The surface covered by this nanobody lay on excinuclease ABC subunit C from Cytophagales, of which the sequence here may be a single domain. It comprised several β-strands, one offering exposed backbone groups, and an adjoining helical patch.

Target sequence: MDTFTVYILYSPTIDKFYIGYTSNIEQRLHFHNDSDKNKIWTKRGQPWEVFFTIQGLHKSQALKIEKYIKRMKSKKHIQELPNNPKSVEELKVKFR

Starting nanobody sequence: EVQLVESGGGLVQAGGSLRLSCVASGITISTLTLAWYRQPPGNERDWVATIFRSVTNYADSVKGRFTVSRDNAKNTLYLQMNSLEPEDTATYYCWDARRHIWGQGTLVTVSS

Co-folded model of the target and the binder:
């Protein structure tokens, strides 16, 4: 059973969201917050906090949902994701 | 093990107030996205309010009457419900957006 998670992180430091997917959210969050190992732009936003997740996804499904959410160009739309579980379920169905 | 446990529900007259509590164990709530949902009898679970850090959001039907807050020292999420209406009758659940854990729910009944 392969389960992937689409995750959305928030940085209070730089007031930005980061969207990714992973099969291991705890390990991936640790990487983003690791001051020594993190060499990508998210280093500047440490510490990162988990804002929202979408769990129980196939890899291809997670990739498609991640891409869809990244195309949202509004903080408002991202911030509303936890408020609308029906919309999230529709995404999971759409990209199954 | 991570648990969310709601309490504070009960029977109240329209126009009255209640404060619901959601005590978390096995998880620290201070950086979580947490929400209250409610399920009216015979209906689907509806979103009520969300809190993430200092930012709060509310369903239109409860704005101005309900306030979500948290006490990080007690690891507890609250929902202050004022000016209650019969339409607020529901089982209220707390929920965390990271692990999608739900509490068992607490029943609120608002009589006319």
């Amino acid at each position: 059973m392969d389960t992937f998670t689409v995750y959305i992180l928030y940085s209070p430091t730089i007031d930005k969201f980061y969207i990714g997917y992973t099969s291991n959210i705890e390990q991936r969050l640790h990487f983003h917050n690791d001051s020594d190992k993190n060499k990508i732009w998210t280093k500047r936003g440490q510490p990162w906090e988990v804002f929202f997740t979408i769990q129980g996804l196939h890899k291809s499904q997670a990739l498609k949902i991640e891409k869809y959410i990244k195309r949202m160009k509004s903080k408002k739309h991202i911030q509303e994701l936890p408020n609308n579980p029906k919309s999230v379920e529709e995404l999971k169905v759409k990209f199954r | 093990e991570v648990q969310l446990v709601e309490s504070g529900g009960g029977l109240v007259q329209a126009g009255g107030s209640l404060r619901l509590s959601c005590v978390a164990s096995g998880i620290t709530i201070s950086t979580l996205t947490l929400a209250w949902y409610r399920q009216p009898p015979g209906n689907e679970r509806d979103w009520v309010a969300t809190i993430f850090r200092s930012v709060t959001n509310y369903a239109d039907s409860v704005k101005g009457r309900f306030t979500v807050s948290r006490d990080n020292a007690k690891n507890t999420l609250y929902l202050q419900m004022n000016s209650l209406e019969p339409e607020d009758t529901a089982t209220y659940y707390c929920w965390d957006a990271r692990r999608h854990i739900w509490g068992q729910g607490t029943l609120v009944t608002v009589s006319s």

Residues are numbered sequentially along each chain, not by an antibody scheme. All structures and binding outcomes described here came from computational prediction, not from measurement.

In the starting complex, the binder's CDR3 ran along the target strand bearing Phe52, Thr53 and Gln55, and reached target Glu26 with two arginines. CDR1 and CDR2 lay over target Tyr10, Glu49 and Phe51, while framework residues Tyr37 and Trp47 met target Pro82, Asn83 and Pro85. Each step made one or more replacements in the running best, initially the starting design, and was judged against it.

The first step put serine in place of Val55 in the binder's CDR2, and was expected to help binding. Neither side chain kept a steady contact with the target, so the contacts did not explain the gain, although a small polar residue may suit an exposed loop position. Ser55 was carried forward.

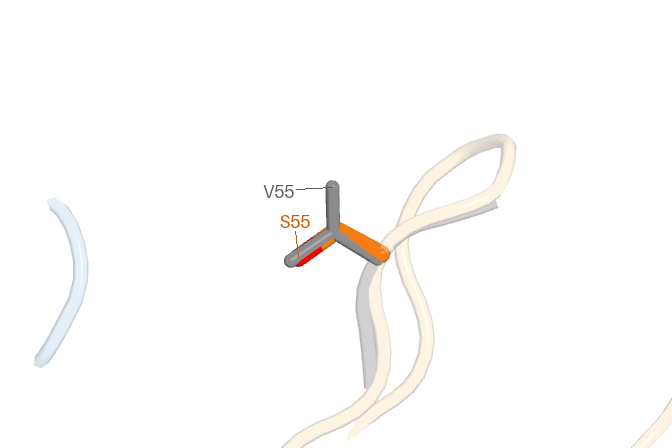
Serine in place of binder Val55, with the old side chain gray and the new one orange; target residues, blue in the close-ups, are too distant to be drawn here. Dashes in these pictures mark polar contacts in a single prediction; the discussion ignores those that don't recur across predictions.

Isoleucine in place of Ala97, in CDR3, was expected to hurt severely. The alanine had rested against target Phe52 while its backbone hydrogen-bonded to target Thr53. The variant could not be placed reliably on the target. Where two backbones approach so closely, there was probably too little room for a β-branched side chain.

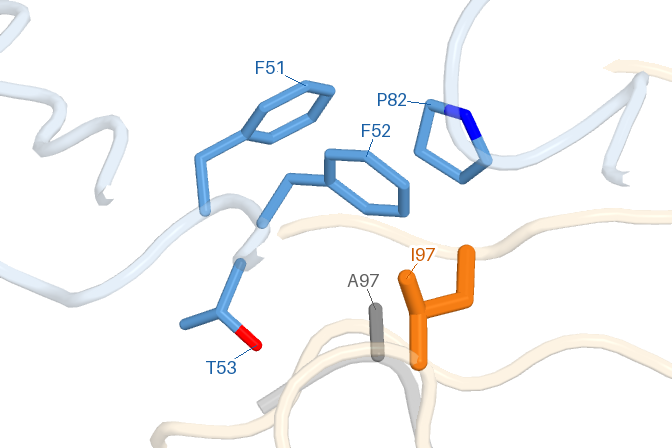
Isoleucine in place of binder Ala97, laid onto the earlier pose beside target Phe51, Phe52, Thr53 and Pro82.

A large loss of binding was also expected from aspartate in place of the binder's Phe52, in CDR2. Its ring had lain against target Tyr10 and Phe51, and without it no dependable complex was predicted. A short, charged side chain was presumably a poor cover for that aromatic surface, particularly with target Glu49 nearby.

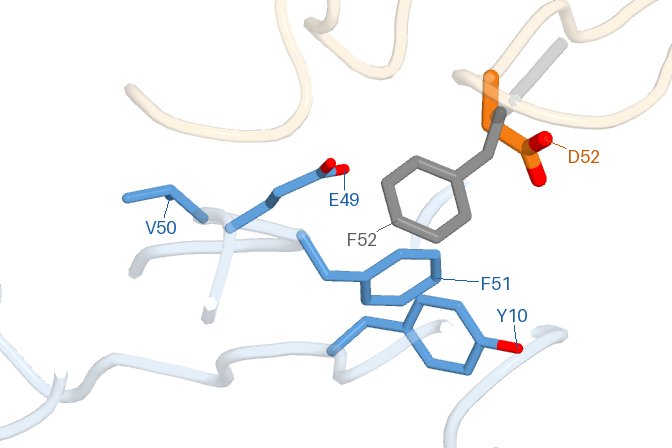
Aspartate in place of binder Phe52, with target Tyr10, Glu49, Val50 and Phe51.

The next step combined serine in place of Thr33 in CDR1 with glycine in place of Ala97 and histidine in place of Arg99 in CDR3. Together they were expected to hurt greatly, and the binding position became uncertain. Thr33 had touched target Phe51 and Pro82 and hydrogen-bonded to the Phe51 backbone, while Arg99 had formed a salt bridge with target Glu26. Trimming methyl groups from positions 33 and 97 may have loosened the fit, but no single replacement could be blamed.

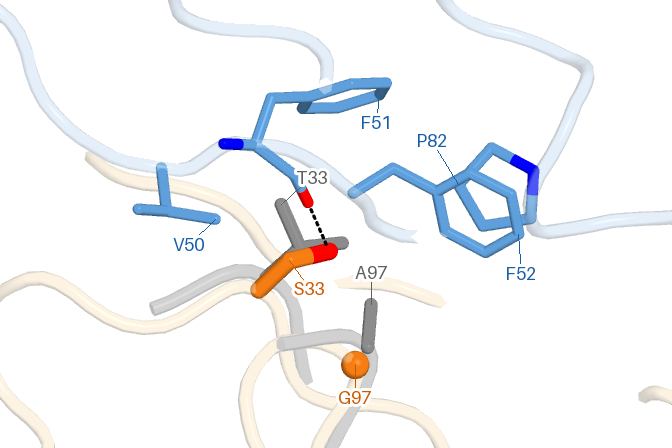
Glycine in place of binder Ala97 and serine in place of Thr33, with target Val50, Phe51, Phe52 and Pro82.

With asparagine in place of Thr31, in CDR1, expected binding was essentially unchanged. Both residues leaned against target Glu49, suggesting that either small polar side chain could serve there. The running best kept its threonine.

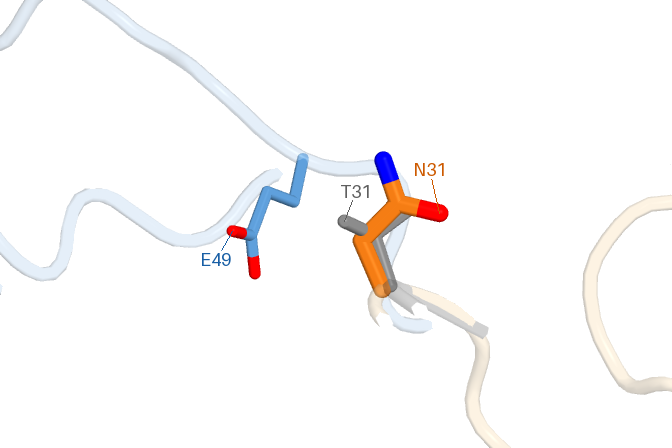
Asparagine in place of binder Thr31, next to target Glu49.

Glutamine in place of His100, in CDR3, was expected to hurt. The histidine had contacted target Phe52 and Gln55 and hydrogen-bonded to both the backbone and the side chain of target Thr53. Glutamine kept the backbone bond and the Gln55 contact but lost the others. The flat imidazole ring apparently combined packing and hydrogen bonding in a way the flexible amide could not.

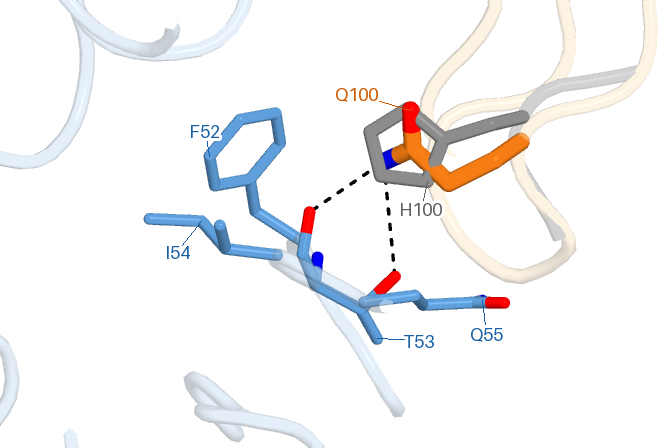
Glutamine in place of binder His100, with target Phe52, Thr53, Ile54 and Gln55.

Binding was likewise expected to suffer with serine in place of Arg98, in CDR3. The arginine had formed a salt bridge with target Glu26, touched target Val50 and bonded through its backbone to target Thr53 and Gln55. Serine retained only the Val50 and Thr53 interactions, and neighbouring binder Ala97 lost its hydrogen bonds to Thr53. The longer side chain may therefore have helped hold the loop against the strand.

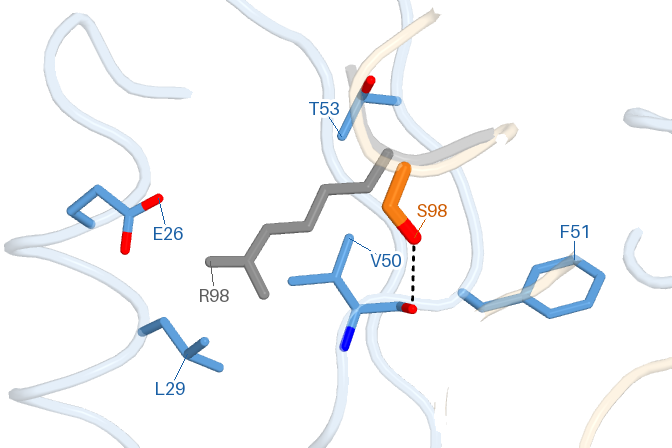
Serine in place of binder Arg98, with target Glu26, Leu29, Val50, Phe51 and Thr53.

Lysine in place of Thr33, isoleucine in place of Phe52 and aspartate in place of His100 were introduced into the binder together, and were expected to hurt badly. No trustworthy arrangement of the two chains emerged. The step put a long, charged residue by target Phe51, removed the ring facing target Tyr10 and took away the imidazole that bonded to target Thr53. Any of these could have contributed.

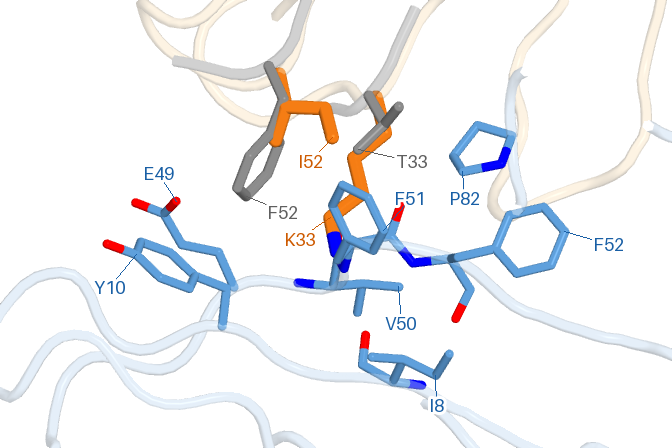
Isoleucine in place of binder Phe52 and lysine in place of Thr33, laid onto the earlier pose near target Tyr10, Glu49, Phe51 and Pro82.

Another step gave the binder isoleucine in place of Thr33, alanine in place of Arg98 and leucine in place of Arg99, at a heavy expected cost to binding. Again the complex could not be modelled with confidence. Both arginines that had paired with target Glu26 were gone, as was the threonine hydroxyl beside target Phe51, and these effects could not be separated.

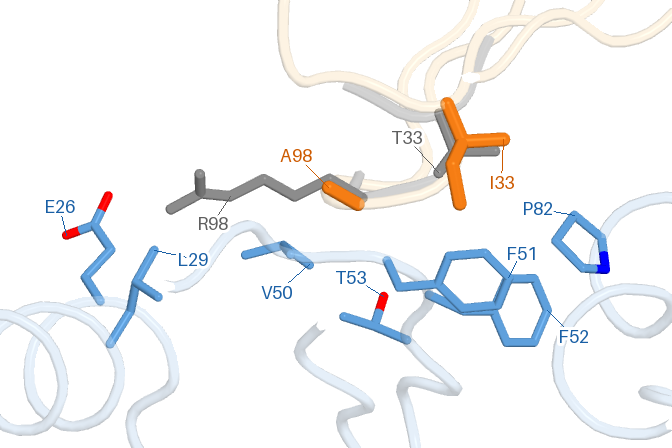
Alanine in place of binder Arg98 and isoleucine in place of Thr33, with target Glu26, Val50, Phe51, Thr53 and Pro82.

Phenylalanine in place of the binder's Arg99 was expected to help. The salt bridge with target Glu26 disappeared, and the ring only grazed Glu26 and target Gln55. These contacts did not account for the improvement, but they suggested that this salt bridge was dispensable. Phe99 joined Ser55 in the running best.

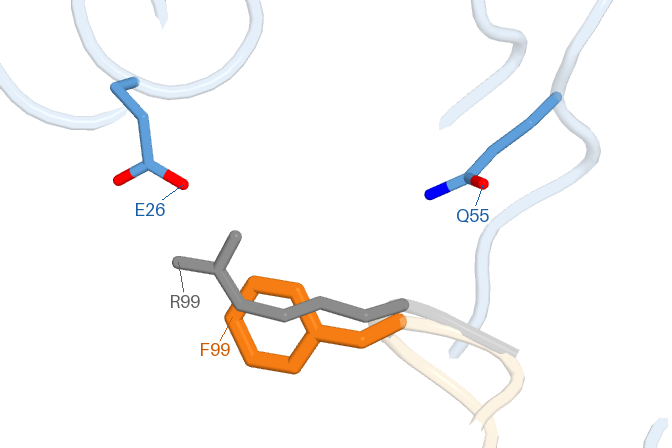
Phenylalanine in place of binder Arg99, near target Glu26 and Gln55.

Histidine in place of the binder's Arg98 was expected to hurt. It lay against target Val50 and Thr53 and kept the backbone bonds, but did not pair with target Glu26. Binder Ala97 and His100 each lost a hydrogen bond to Thr53, and His100 shifted from target Gln55 toward target Phe52 and Val88. A new bond from binder Tyr37 to the backbone of target Asn84 evidently did not compensate. As with serine, a shorter residue seemed to unsettle the loop.

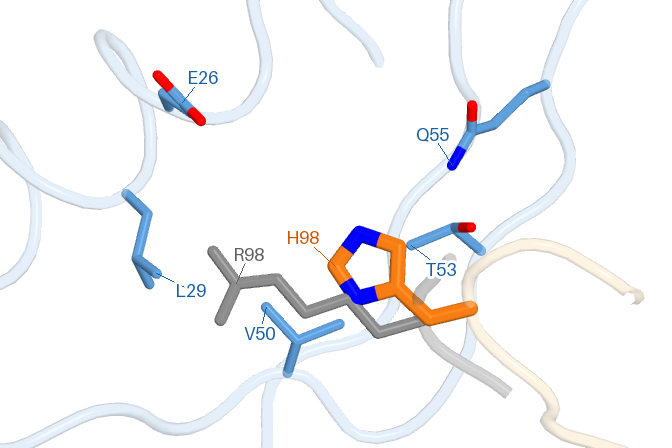
Histidine in place of binder Arg98, with target Glu26, Leu29, Val50, Thr53 and Gln55.

Tyrosine in place of the binder's Phe52 was expected to make little difference. The ring still covered target Tyr10 and Phe51, and its hydroxyl added a hydrogen bond to target Glu49, while binder Trp47 lost its bond to target Asn83. The gain and loss may have cancelled, with the aromatic ring being what mattered. Phenylalanine was retained.

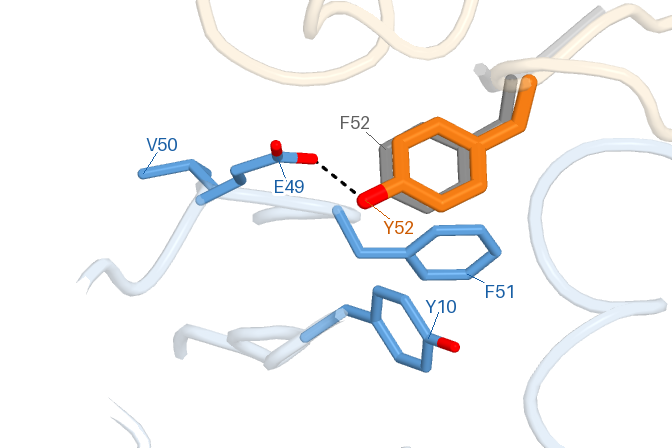
Tyrosine in place of binder Phe52, with target Tyr10, Glu49, Val50 and Phe51.

Threonine in place of Asn57 in CDR2, tryptophan in place of Arg98 and arginine in place of Phe99 were then made together, and the set was expected to help. Thr57 hydrogen-bonded to target Asn83, which the asparagine had only brushed, and the restored Arg99 made just a glancing contact with target Gln55. Trp98 gave up the salt bridge with target Glu26 but kept the backbone bonds and settled among target Tyr7, Leu9, Ile25, Val50, Phe51, Phe52 and Thr53.

Elsewhere, binder Phe52 now also reached target Phe17 and Gln79. Binder Ala97 moved from target Phe52 to Pro82 and lost one bond to Thr53, and binder Thr33 lost its bond to target Phe51. Burial of the indole in a largely hydrophobic pocket was a plausible source of the gain, though this step did not isolate it. All three replacements were carried forward.

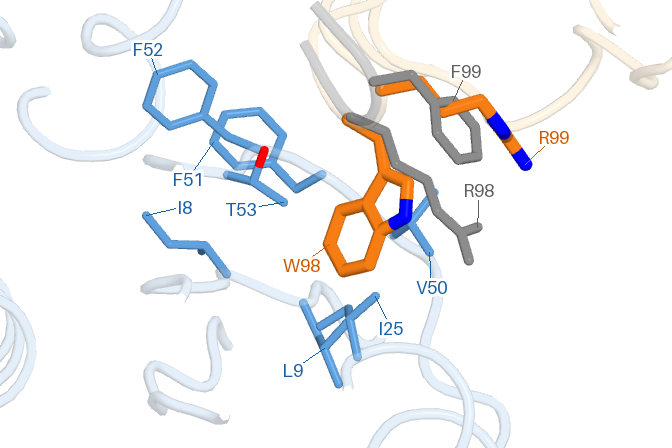
Tryptophan in place of binder Arg98 and arginine in place of Phe99, with target Leu9, Ile25, Val50, Phe51, Phe52 and Thr53.

Leucine in place of the binder's Trp98 was expected to hurt severely. The backbone bonds survived, but the side chain reached only target Val50. Binder Phe52 withdrew from target Phe17 and Gln79, and binder Thr33 and Ala97 returned toward their earlier contacts. Hydrophobicity alone appeared insufficient without the size and flat shape of the indole.

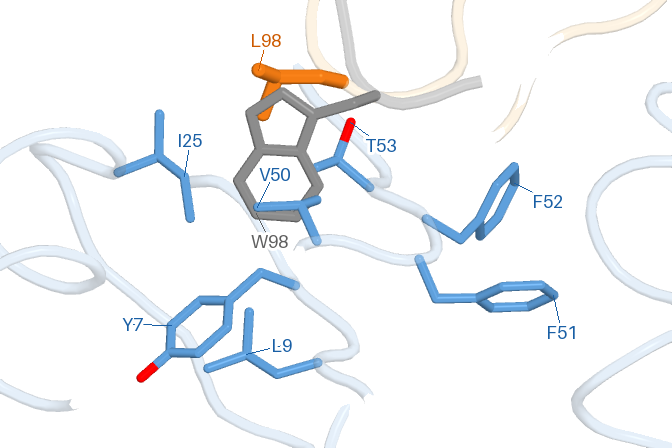
Leucine in place of binder Trp98, with target Tyr7, Leu9, Ile25, Val50 and Phe52.

With glutamate in place of the binder's Phe52, binding was expected to weaken. Glutamate stayed against target Phe51 but lost target Tyr10, Phe17 and Gln79, and binder Ala97 left target Pro82. Binder Thr33 regained its bond to Phe51 and binder Arg53 gained contact with target Glu49, without making up the difference. Like aspartate, glutamate seemed ill suited to this aromatic patch, although the two were tried in different backgrounds.

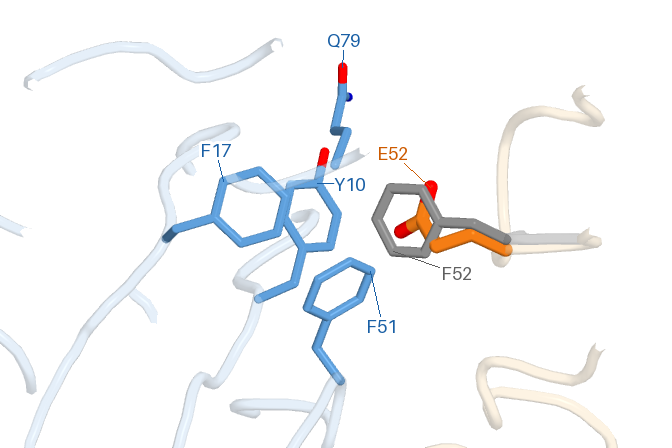
Glutamate in place of binder Phe52, with target Tyr10, Phe17, Phe51 and Gln79.

A large setback was expected when the binder received isoleucine in place of Thr31, valine in place of Thr33 and tyrosine in place of Ser55. Ile31 still met target Glu49, and Val33 touched target Pro82 as well as Phe51. Tyr55 found no lasting partner, where serine had skimmed target Gln79. Binder Trp98 added a contact with target Leu29, but binder Phe52 lost target Phe17 and Gln79, and binder Ala97 traded target Pro82 for Phe52. The binder may have shifted out of its closer fit, though the responsible replacement was unclear.

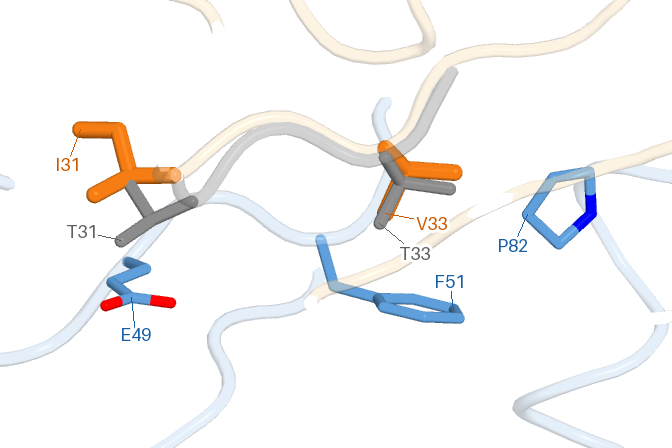
Valine in place of binder Thr33 and isoleucine in place of Thr31, with target Glu49, Phe51 and Pro82.

Valine in place of the binder's Trp98 was expected to hurt. Like leucine, it touched only target Val50 and left the rest of the pocket unfilled. Binder Phe52 again lost target Phe17 and Gln79, and binder Ala97 lost its backbone pairing with target Thr53. The result supported a need for bulk here, although the contacts did not explain why valine fared less badly than leucine.

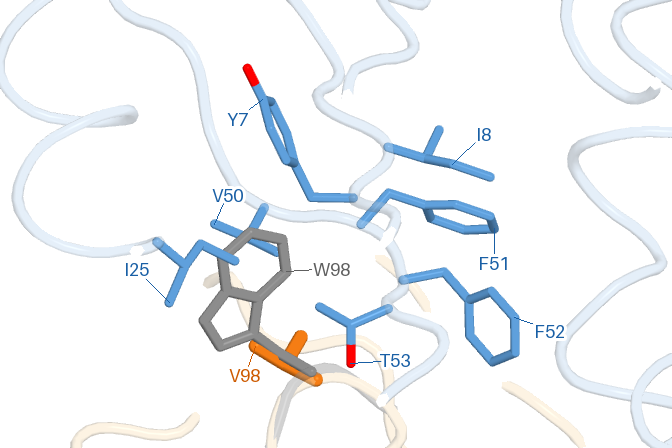
Valine in place of binder Trp98, with target Tyr7, Ile25, Val50, Phe51 and Phe52.

Methionine in place of the binder's Thr33 was expected to hurt greatly. It added target Pro82 to the existing Phe51 contact, but binder Ala97 moved off Pro82 onto target Phe52, and binder Phe52 lost target Phe17 and Gln79. The longer side chain may have acted as a wedge, gaining a local contact at the expense of the surrounding fit.

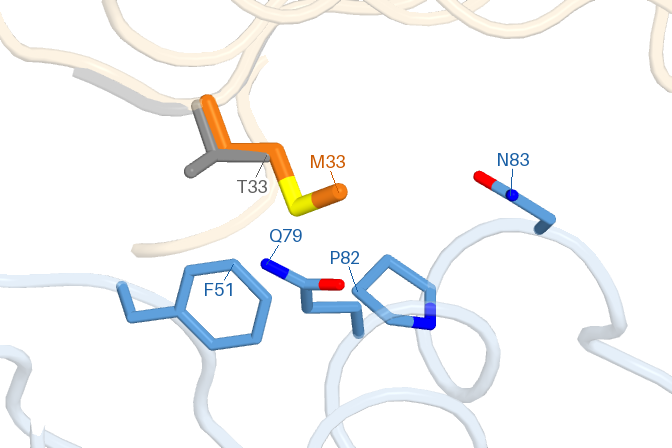
Methionine in place of binder Thr33, with target Phe51, Gln79, Pro82 and Asn83.

Arginine in place of the binder's Thr57 left expected binding about the same. A salt bridge with target Glu80 replaced the hydrogen bond to target Asn83, apparently an even exchange of polar interactions. Threonine stayed in the running best.

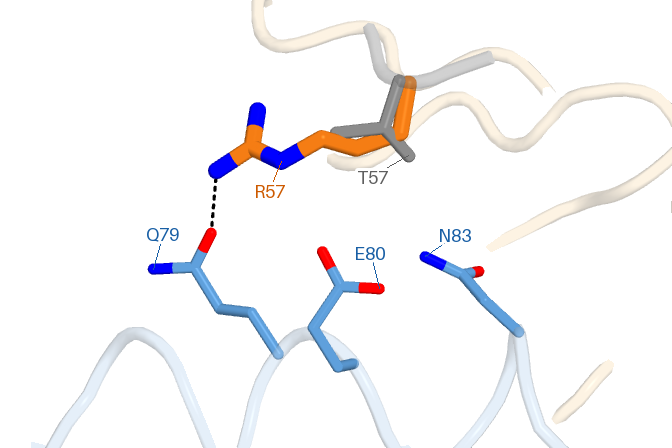
Arginine in place of binder Thr57, with target Gln79, Glu80 and Asn83.

The best design overall carried serine in place of Val55, threonine in place of Asn57 and tryptophan in place of Arg98, with position 99 back at its original arginine. It was expected to bind far better than the starting design, and its interface was predicted with confidence.

Final nanobody sequence: EVQLVESGGGLVQAGGSLRLSCVASGITISTLTLAWYRQPPGNERDWVATIFRSSTTYADSVKGRFTVSRDNAKNTLYLQMNSLEPEDTATYYCWDAWRHIWGQGTLVTVSS

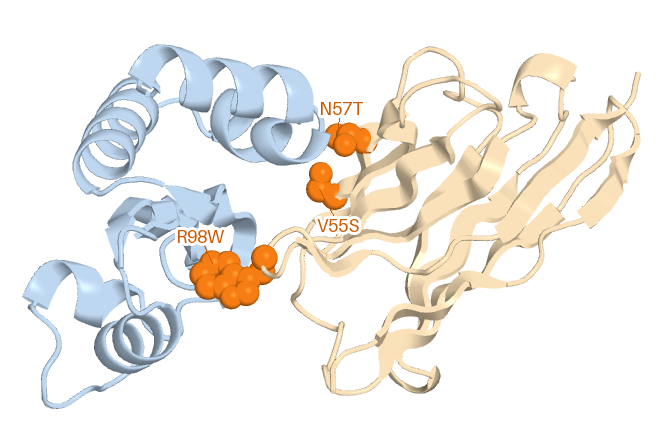
The whole final complex, with the target pale blue, the binder pale orange and the side chains that differ from the start as orange spheres.

Taken together, the predictions favored a binder that laid CDR3 along target Thr53 and Gln55 and covered the hydrophobic surfaces nearby. They favored tryptophan at binder position 98, filling the pocket around target Tyr7, Leu9, Ile25 and Val50. Beside it, they preferred a compact alanine at 97 and a histidine at 100 bonded to target Thr53. Binder position 52 called for phenylalanine or tyrosine over target Tyr10 and Phe51. Threonine was preferred at binder position 33, although only methionine was tried there alone, and serine was preferred to valine at 55.

Binder positions 31, 57 and 99 appeared more accommodating, and the final design did without salt bridges to target Glu26. Binder Tyr37, Trp47, Thr50 and Trp95 around target Pro82 and Asn83, and binder Arg53 paired with target Glu49, also supported the interface but were never varied. The predictions argued against smaller side chains at binder position 98, acidic ones at 52, and added bulk at 33 or 97.